Mutating an antibody Fv against an FHA domain

The target is an FHA domain-containing protein from Actinomycetota: MLVDEGTDVHETGELALVGSLVCVECGYSISLSVSDELPRCPACGGSRFRRASMFESPTVDADAISPAAALPTWLDSVRKQLEPGDQSVAFEYEGEPVVVSLEEGWTRIGRSGSADIQLDDATVSRRHALIIRTPDDDLRALDDRSLNGLFVNGERVEWAPLVDGDELEIGCYRLYVLES

The starting Fv, with its heavy chain (HC) and light chain (LC) each numbered sequentially, is: VH: DVQLQESGPSLVKPSQTLSLTCSVTGDSVAKNMWSWIRKFPGNRLEYMGYVSFTDLTGYNPSLKSRISITRDTSKNQYYLDLNSVTTEDTATYYCANFFLEYWGQGTLVTVSA VL: DIVLTQSPATLSVTPGNSVSLSCRASQSVEKYLHWYQQKSHESPRLLIKAASTLESGIPSRFSGSGSGTDFTLSINSVETEDFGMYFCQQDYSVLATFGGGTKLEIK

Predicted structure:
């Protein structure tokens, strides 16, 4: 006879031990690498979590290094359409390529409606990342307190230089840096 | 042109809090990232930390329990607070933008009984 | 921490001669190594960014080279206004670090 331990629920703001937790509202999983206060669910805003079973994998493991994926076939087409001197990020949204020009200064990326690049997905934090373009066209990415991390070319970073062809992973999105 | 100017006390007693102000003209504190740096006697430079336009901060681990960098966008200023100072905190303190292209003139702070 | 080691600590030169200053990083910083000059009673002044890009308004006798862990600042035909401290700085990490400096002084 299997006994359900489903009453062992943890709330946002509660101090939780290391390990994986799953949002009871939407199934989004988080991994804590140190004991910390539980956030609101980055996916749905829910406030209640249960511990993941030993046989569950988290939806996103913040410490995992994602393997490099093959480049999208549409990327060459987008690259050919850039004007000389353009710096952009390109990603797939609802099956279609989207290209966003990076202006001098800071570009906010996140699930928030106030982000400059809004990525409306459960795996993306409201304030997830910043891309910085200097007057000399140097590009940098900065993790802006994301829960699931910012990855550049498969490596989790707090901060990284960006160059043409670099791949950013932000939740389930892959953004490609294009410089013409 | 961007101009940065440090202000605050030149003498602080041990165990007190060192508080400095950086006033910025020609750029917006609200829209950029800003740094504090210090230079010790003997010409050693130490990066202390930054504050972002989203109020993200990053601090030198050697200072993390003692340092706070904050800002007031209505005054176009940002601030350094360094708690529990000792004579080893005697240095010239500089404010600068994040990429360290524009620096204030620096202010010498002496920590002495 | 990325440690930057500058050598020599002091370099004495007769004006008109050329010099090279070394900066070594404890791990690769790619091209994200910058050079500053600081004269007495002045703030640091950016000379070279990204290893080799000369900052606007800096005399062409200054040049930078290197990538990864080994970097060089060269001053061709040193002038009297060039004497002072020289620092390397990296921003490959979000918290910048500085080298210990090289003092360039008149021989």
């Amino acid at each position: 006879m299997l006994v359900d331990e489903g009453t062992d629920v943890h709330e946002t703001g509660e101090l939780a031990l290391v390990g994986s937790l799953v949002c009871v509202e939407c199934g989004y999983s988080i991994s804590l690498s140190v004991s910390d206060e539980l956030p609101r669910c980055p996916a749905c805003g829910g406030s209640r979590f249960r511990r993941a079973s030993m046989f569950e994998s988290p939806t996103v493991d913040a410490d995992a290094i994602s393997p490099a994926a093959a480049l999208p076939t549409w990327l060459d087409s987008v690259r050919k359409q850039l004007e000389p001197g353009d710096q952009s990020v390109a990603f797939e949204y609802e099956g279609e390529p989207v290209v966003v020009s990076l202006e001098e200064g800071w570009t906010r990326i996140g699930r928030s409606g106030s982000a400059d690049i809004q990525l409306d997905d459960a795996t993306v934090s409201r304030r997830h990342a910043l891309i910085i373009r200097t007057p000399d066209d140097d590009l940098r990415a900065l993790d802006d307190r994301s829960l699931n991390g910012l990855f550049v070319n498969g490596e989790r970073v707090e901060w990284a230089p960006l160059v043409d062809g670099d791949e950013l992973e932000i939740g389930c999105y892959r953004l490609y840096v294009l410089e013409s | 042109d961007v101009q940065l100017q440090e202000s605050g006390p030149s003498l602080v007693k041990p165990s007190q809090t060192l508080s400095l102000t950086c006033s910025v003209t020609g750029d917006s504190v609200a829209k950029n990232m800003w740094s504090w740096i210090r230079k010790f006697p003997g010409n050693r430079l130490e990066y202390m930390g930054y504050v972002s336009f989203t109020d993200l901060t990053g601090y030198n681990p050697s200072l993390k329990s003692r340092i706070s960098i904050t800002r007031d966008t209505s005054k176009n200023q940002y601030y350094l607070d360094l708690n529990s100072v000792t004579t080893e905190d005697t240095a010239t303190y500089y404010c600068a933008n994040f990429f360290l292209e524009y620096w204030g003139q620096g202010t010498l702070v002496t920590v002495s009984a | 921490d990325i440690v930057l080691t500058q050598s020599p600590a002091t370099l004495s030169v007769t004006p008109g001669n050329s010099v090279s200053l070394s900066c070594r990083a404890s791990q690769s910083v790619e091209k994200y190594l910058h050079w500053y000059q600081q004269k007495s009673h002045e703030s640091p002044r950016l000379l070279i960014k990204a290893a080799s890009t000369l900052e606007s308004g800096i005399p062409s006798r200054f040049s930078g080279s290197g990538s990864g862990t080994d970097f060089t600042l060269s001053i061709n035909s040193v002038e009297t206004e060039d004497f002072g401290m020289y620092f390397c700085q990296q921003d490959y990490s979000v918290l910048a670090t500085f080298g210990g400096g090289t003092k360039l002084e008149i021989k």

Every structure here is computed, and every verdict on binding comes from a prediction of the interface, not from a measurement.

1. We begin with HC F98Y, and predicted binding is about the same as for the starting design. The phenylalanine, in CDR-H3, rests against the target's W159, and so does the tyrosine. The mutation keeps the aromatic ring and adds a hydroxyl, for which no hydrogen bond to the target appears. We stay with the starting design.

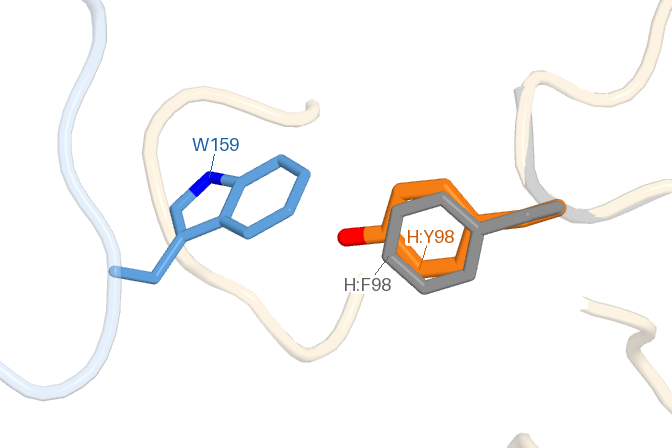
HC F98Y beside the target's W159, with the old side chain in gray, the new one in orange and the target in blue. Dashes in these pictures mark polar contacts in a single prediction; the text follows the consensus of the predictions, so the two can differ.

2. With LC V94L, the candidate comes out ahead in the prediction. The valine, in CDR-L3, lies against E158 and W159 of the target. Leucine keeps these neighbors and also reaches the target's L142. It is longer by a carbon and branches farther from the backbone, so the likely benefit is fuller coverage of the hydrophobic surface formed by L142 and W159. This becomes the best design so far, and we carry LC L94 forward.

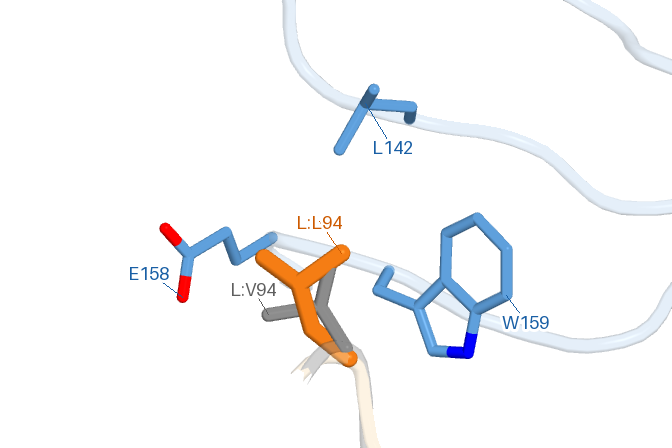
LC V94L with target residues L142, E158 and W159.

3. LC T53K leaves the prediction essentially level with the best design so far. The threonine, in CDR-L2, has no consistent contact with the target, and the lysine only grazes the target's D136. The charges are complementary, but no salt bridge forms, and a flexible lysine that merely passes near an aspartate probably contributes little. Threonine stays.

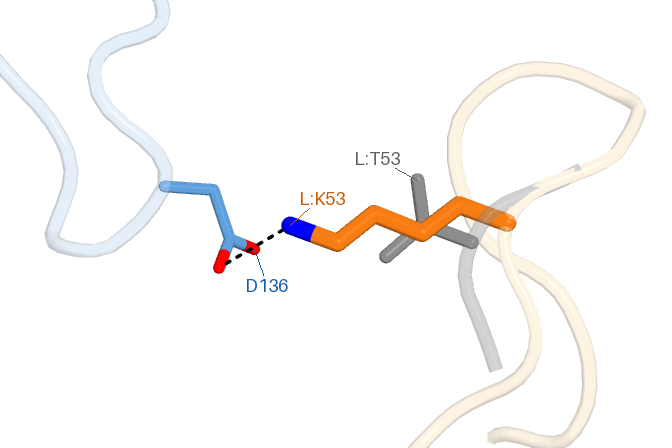
LC T53K and the target's D136.

4. For LC S93E, predicted binding is much weaker. This CDR-L3 serine just brushes the target's W159, and the glutamate does the same, so the contacts do not explain the drop. Notice, though, that the position lies between LC Y92 and LC L94, which both meet the target. One possibility is that a longer side chain is hard to accommodate without disturbing this stretch of the loop. We keep serine.

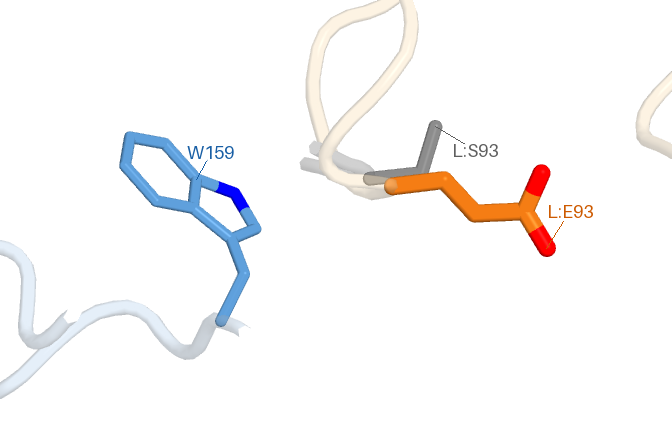
LC S93E next to W159 of the target.

5. Turning to CDR-H2, the HC D55I candidate comes out behind in the prediction. Aspartate and isoleucine each make only glancing contact with the target's R145. Elsewhere, HC K31 gains a backbone hydrogen bond to the target's W106, and the design still loses ground. The contacts offer no clear cause. Isoleucine branches right beside the backbone, which might sit poorly in this loop, but that is conjecture. The mutation is dropped.

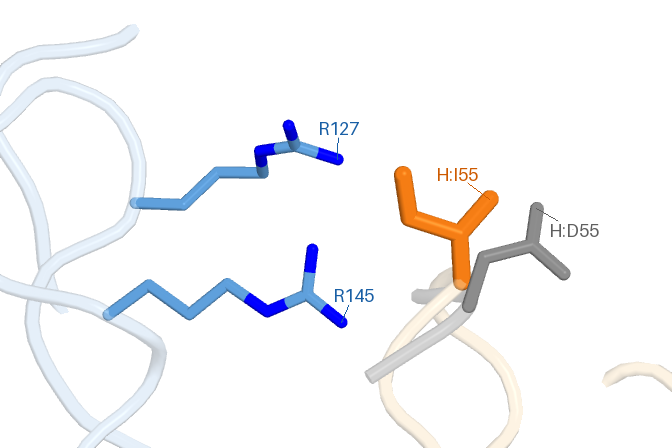
HC D55I with the target's R127 and R145.

6. At the same position, HC D55W makes no appreciable difference to predicted binding. Large as it is, the tryptophan only skims the target's R145, as the aspartate does, while the neighboring HC T54 picks up a contact with the target's L130. Since bulk and the loss of the negative charge are both tolerated here, neither is a convincing explanation for the isoleucine result. The best design so far is unchanged.

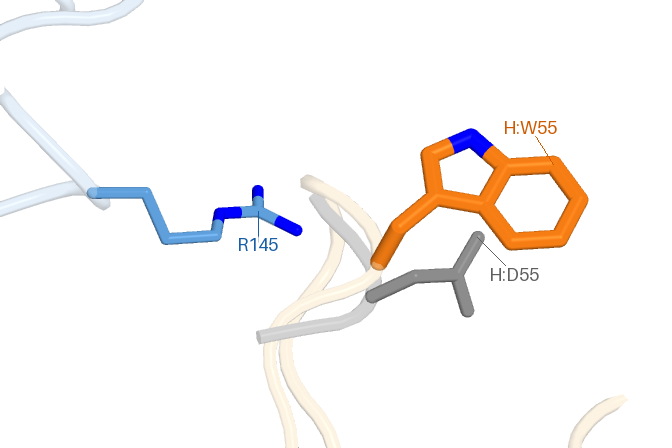
HC D55W near the target's R145.

7. LC L94F puts the candidate far behind in the prediction. Leucine nestles against L142, E158 and W159 of the target. With phenylalanine, the model cannot place the binder with confidence, so we have no new contacts to interpret. A reasonable inference is that the site has room for leucine but not for a broad, rigid ring. The gain on going from valine to leucine is therefore no license to keep adding size, and leucine remains.

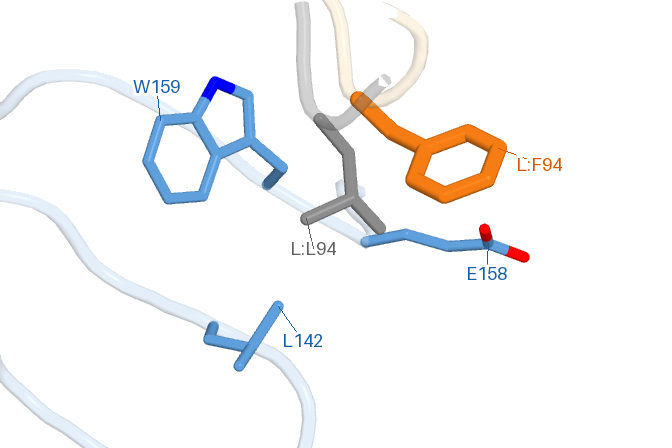
LC L94F with L142, E158 and W159 of the target.

8. Next is LC S93L, and predicted binding falls sharply. Leucine, like the serine it replaces, has only marginal contact with the target's W159, so again the contacts leave the loss unexplained. An acidic and a hydrophobic replacement have now both done badly here. That points away from charge alone and toward something they share, perhaps their greater size or the missing hydroxyl. Serine is retained.

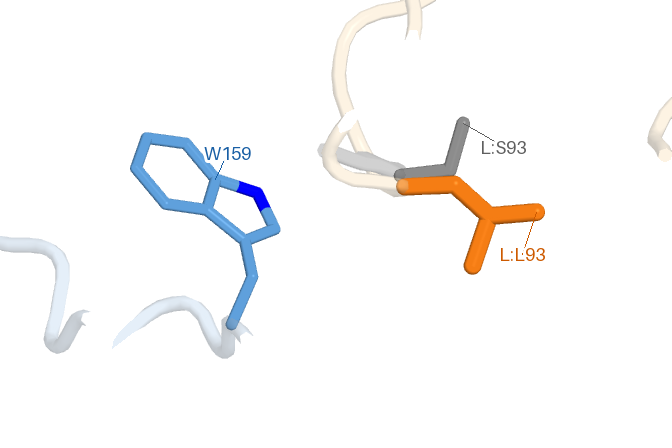
LC S93L alongside the target's W159.

9. HC S52V gives stronger predicted binding. The serine, in CDR-H2, has no lasting contact with the target, whereas valine lightly touches the target's L130 and L142. These leucines belong to the surface that HC F53 and HC L56 already cover, so a small nonpolar group plausibly suits the spot better than a hydroxyl does. The new contacts are faint, and valine may also help by supporting the loop. We now have a new best design so far, carrying HC V52 and LC L94.

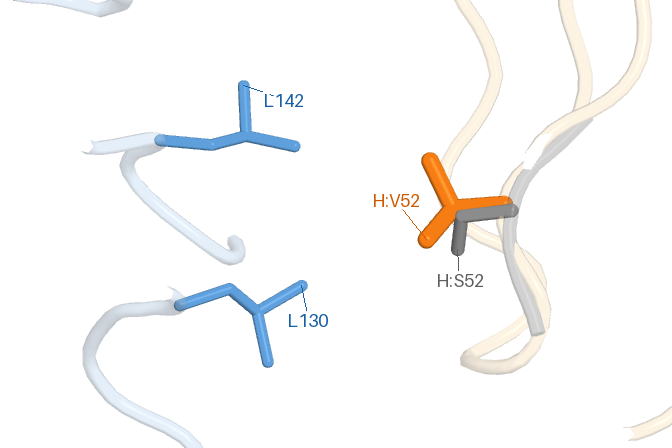
HC S52V with the target's L130 and L142.

10. With LC S93T, the prediction is about even with the best design so far. Threonine stays at the fringe of the target's W159, just as serine does. It keeps the hydroxyl and adds only a methyl group. Set beside glutamate and leucine, it suggests that this position needs a small, hydroxyl-bearing residue, although we cannot separate the size from the hydroxyl. With no gain to carry forward, serine stays.

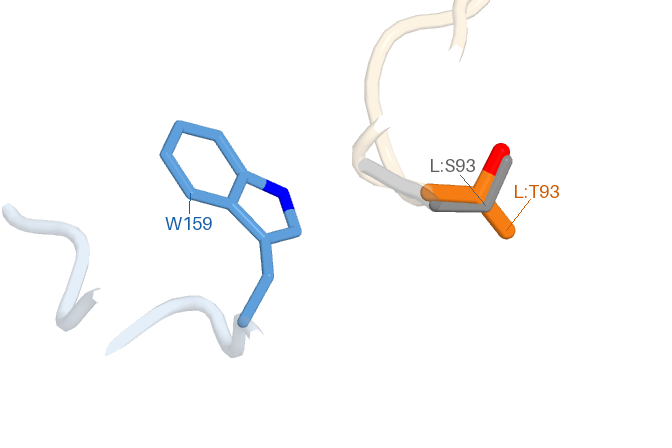
LC S93T at the edge of the target's W159.

11. The LC L94P candidate has much weaker predicted binding. In the best design so far, this leucine sits against the target's L142 and W159, and proline keeps only W159. The losses extend into the other chain: HC F53 leaves the target's L130, HC L56 leaves L142, and HC F99 leaves W159. Proline has less reach and constrains the backbone, so it may both uncover the hydrophobic patch and shift how the whole Fv sits. We hold on to leucine.

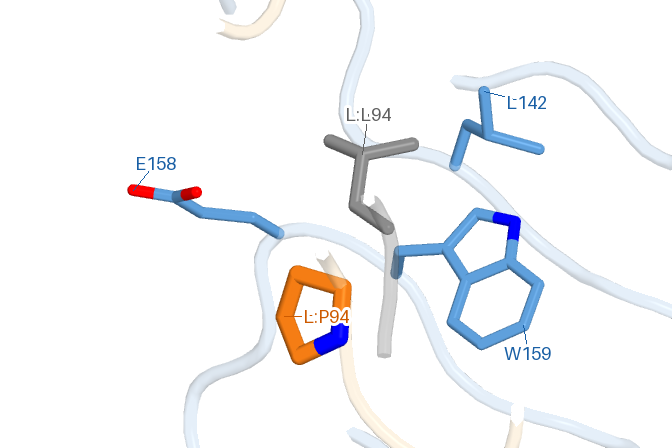
LC L94P with target residues L142, E158 and W159.

12. We return to HC F98Y, now in the presence of HC V52 and LC L94, and it comes out ahead in the prediction. Either ring lies against the target's W159, and the only other change is that HC M33 loses its contact with the target's L142. Those contacts do not account for the gain. The same mutation is neutral in the starting design, so its effect may depend on the surrounding residues, though we cannot say on which. HC Y98 joins the best design so far.

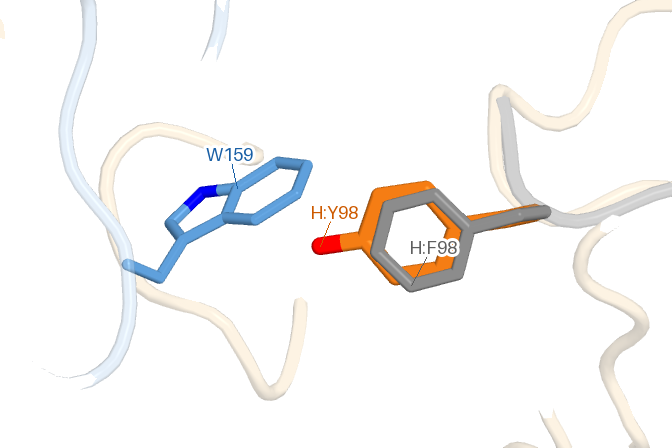
HC F98Y and the target's W159.

13. HC D55Q neither strengthens nor weakens predicted binding to any clear degree. Glutamine is polar but uncharged, and it makes the same slight contact with the target's R145 as aspartate. You might expect that removing an acid near an arginine would be costly, but the two are not joined by a salt bridge in the model, so there seems to be little to lose. We keep aspartate.

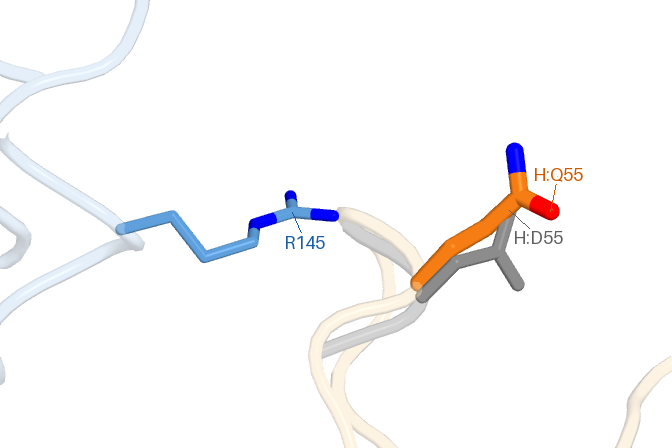
HC D55Q beside R145 of the target.

14. With LC Y32R, the candidate comes out far behind in the prediction. The tyrosine, in CDR-L1, lies against the target's R140 and P161. Arginine forms salt bridges with the target's D136 and D138 and presses against D138 and R140, but it gives up P161 and brings its positive charge close to that of R140. The surroundings rearrange too. HC F99 loses the target's R140 and W159 and gains P135, LC A50 meets the target's D136, LC L94 regains the target's E158, and HC E101 is no longer near the like charge of D136. Much of that sounds attractive, yet the new salt bridges apparently cannot repay the lost aromatic packing and the repulsion from R140. Tyrosine stays.

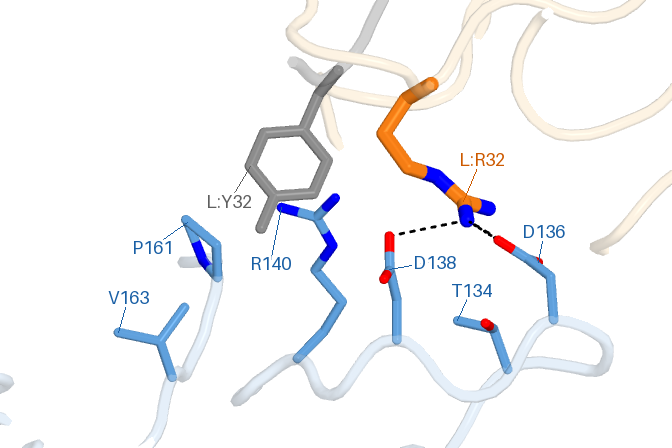
LC Y32R among the target's T134, D136, D138, R140, P161 and V163.

15. For HC D55E, predicted binding holds roughly steady. Glutamate keeps the negative charge and extends it by a carbon, but it still only grazes the target's R145 and forms no salt bridge. Acidic, neutral polar and large aromatic side chains all fare similarly here, which suggests a peripheral position, with isoleucine the exception. The best design so far stands.

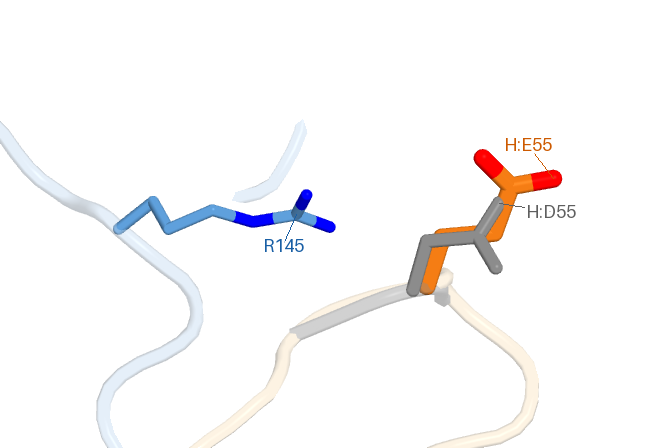
HC D55E and the target's R145.

16. LC Y92M also draws level in the prediction. The tyrosine, in CDR-L3, rests on the target's P161, and methionine takes over that contact. A proline ring offers a nonpolar face that either an aromatic ring or a flexible hydrophobic chain can cover, so neither the ring nor the hydroxyl of this tyrosine seems essential. We leave the tyrosine in place.

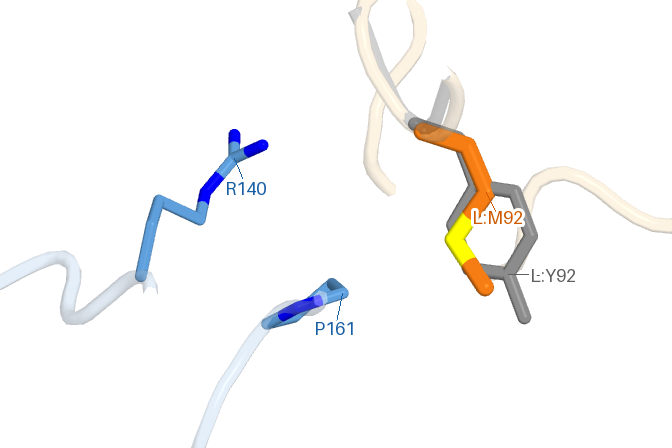
LC Y92M with the target's R140 and P161.

17. LC D91K makes predicted binding far weaker. This CDR-L3 aspartate forms a salt bridge with the target's R140 and has backbone hydrogen bonds with R140 and W159. Lysine retains only the backbone bond to R140. In addition, HC F99 comes away from the target's R140 and LC Y92 from P161. Reversing the charge removes the arginine's partner, and the wider losses suggest that this pairing helps organize the packing around it. Aspartate is kept.

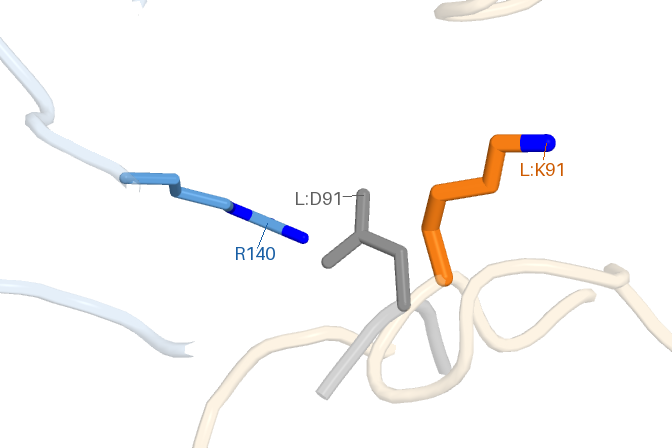
LC D91K facing the target's R140.

The best design overall carries LC V94L, HC S52V and HC F98Y. It comes out far ahead of the starting design in the prediction, and its interface is modelled with confidence.

Its sequence is: VH: DVQLQESGPSLVKPSQTLSLTCSVTGDSVAKNMWSWIRKFPGNRLEYMGYVVFTDLTGYNPSLKSRISITRDTSKNQYYLDLNSVTTEDTATYYCANYFLEYWGQGTLVTVSA VL: DIVLTQSPATLSVTPGNSVSLSCRASQSVEKYLHWYQQKSHESPRLLIKAASTLESGIPSRFSGSGSGTDFTLSINSVETEDFGMYFCQQDYSLLATFGGGTKLEIK

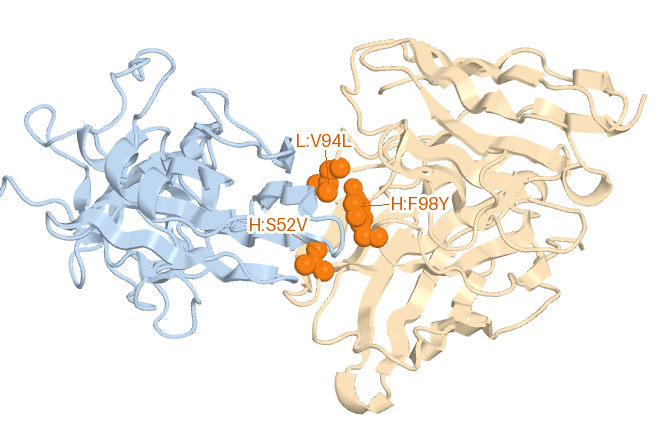
The final complex, with the target in pale blue, the binder in pale orange and the side chains that differ from the start as orange spheres.

So what does this target want from a binder? The predictions favor close-fitting nonpolar cover over its strands. HC Y98, HC F99 and LC L94 gather around the target's W159, with HC F99 also covering I132, T134 and R140. HC M33, HC F53 and HC L56 cover the surface running from the target's W106 and R108 to L130 and L142. Among the residues tried, leucine is favored at LC 94, valine at HC 52 and, in the improved background, tyrosine at HC 98. At LC 92, tyrosine or methionine serves against the target's P161.

The predictions also favor an acid at LC 91 to pair with the target's R140, and tyrosine over arginine at LC 32 beside it. Further polar support in the final model comes from HC T54 bonding to the target's D144 and R145, HC N32 to W106, and LC K49 to D136, although these positions are not varied here. HC E101 and LC E55 lie near the like charge of the target's D136, and whether changing them would help is untested.

The things to avoid, on these predictions, are positive charge next to the target's R140, phenylalanine or proline at LC 94, and isoleucine at the otherwise tolerant HC 55. At LC 93, they favor staying with serine or threonine over longer side chains, even though that residue hardly meets the target.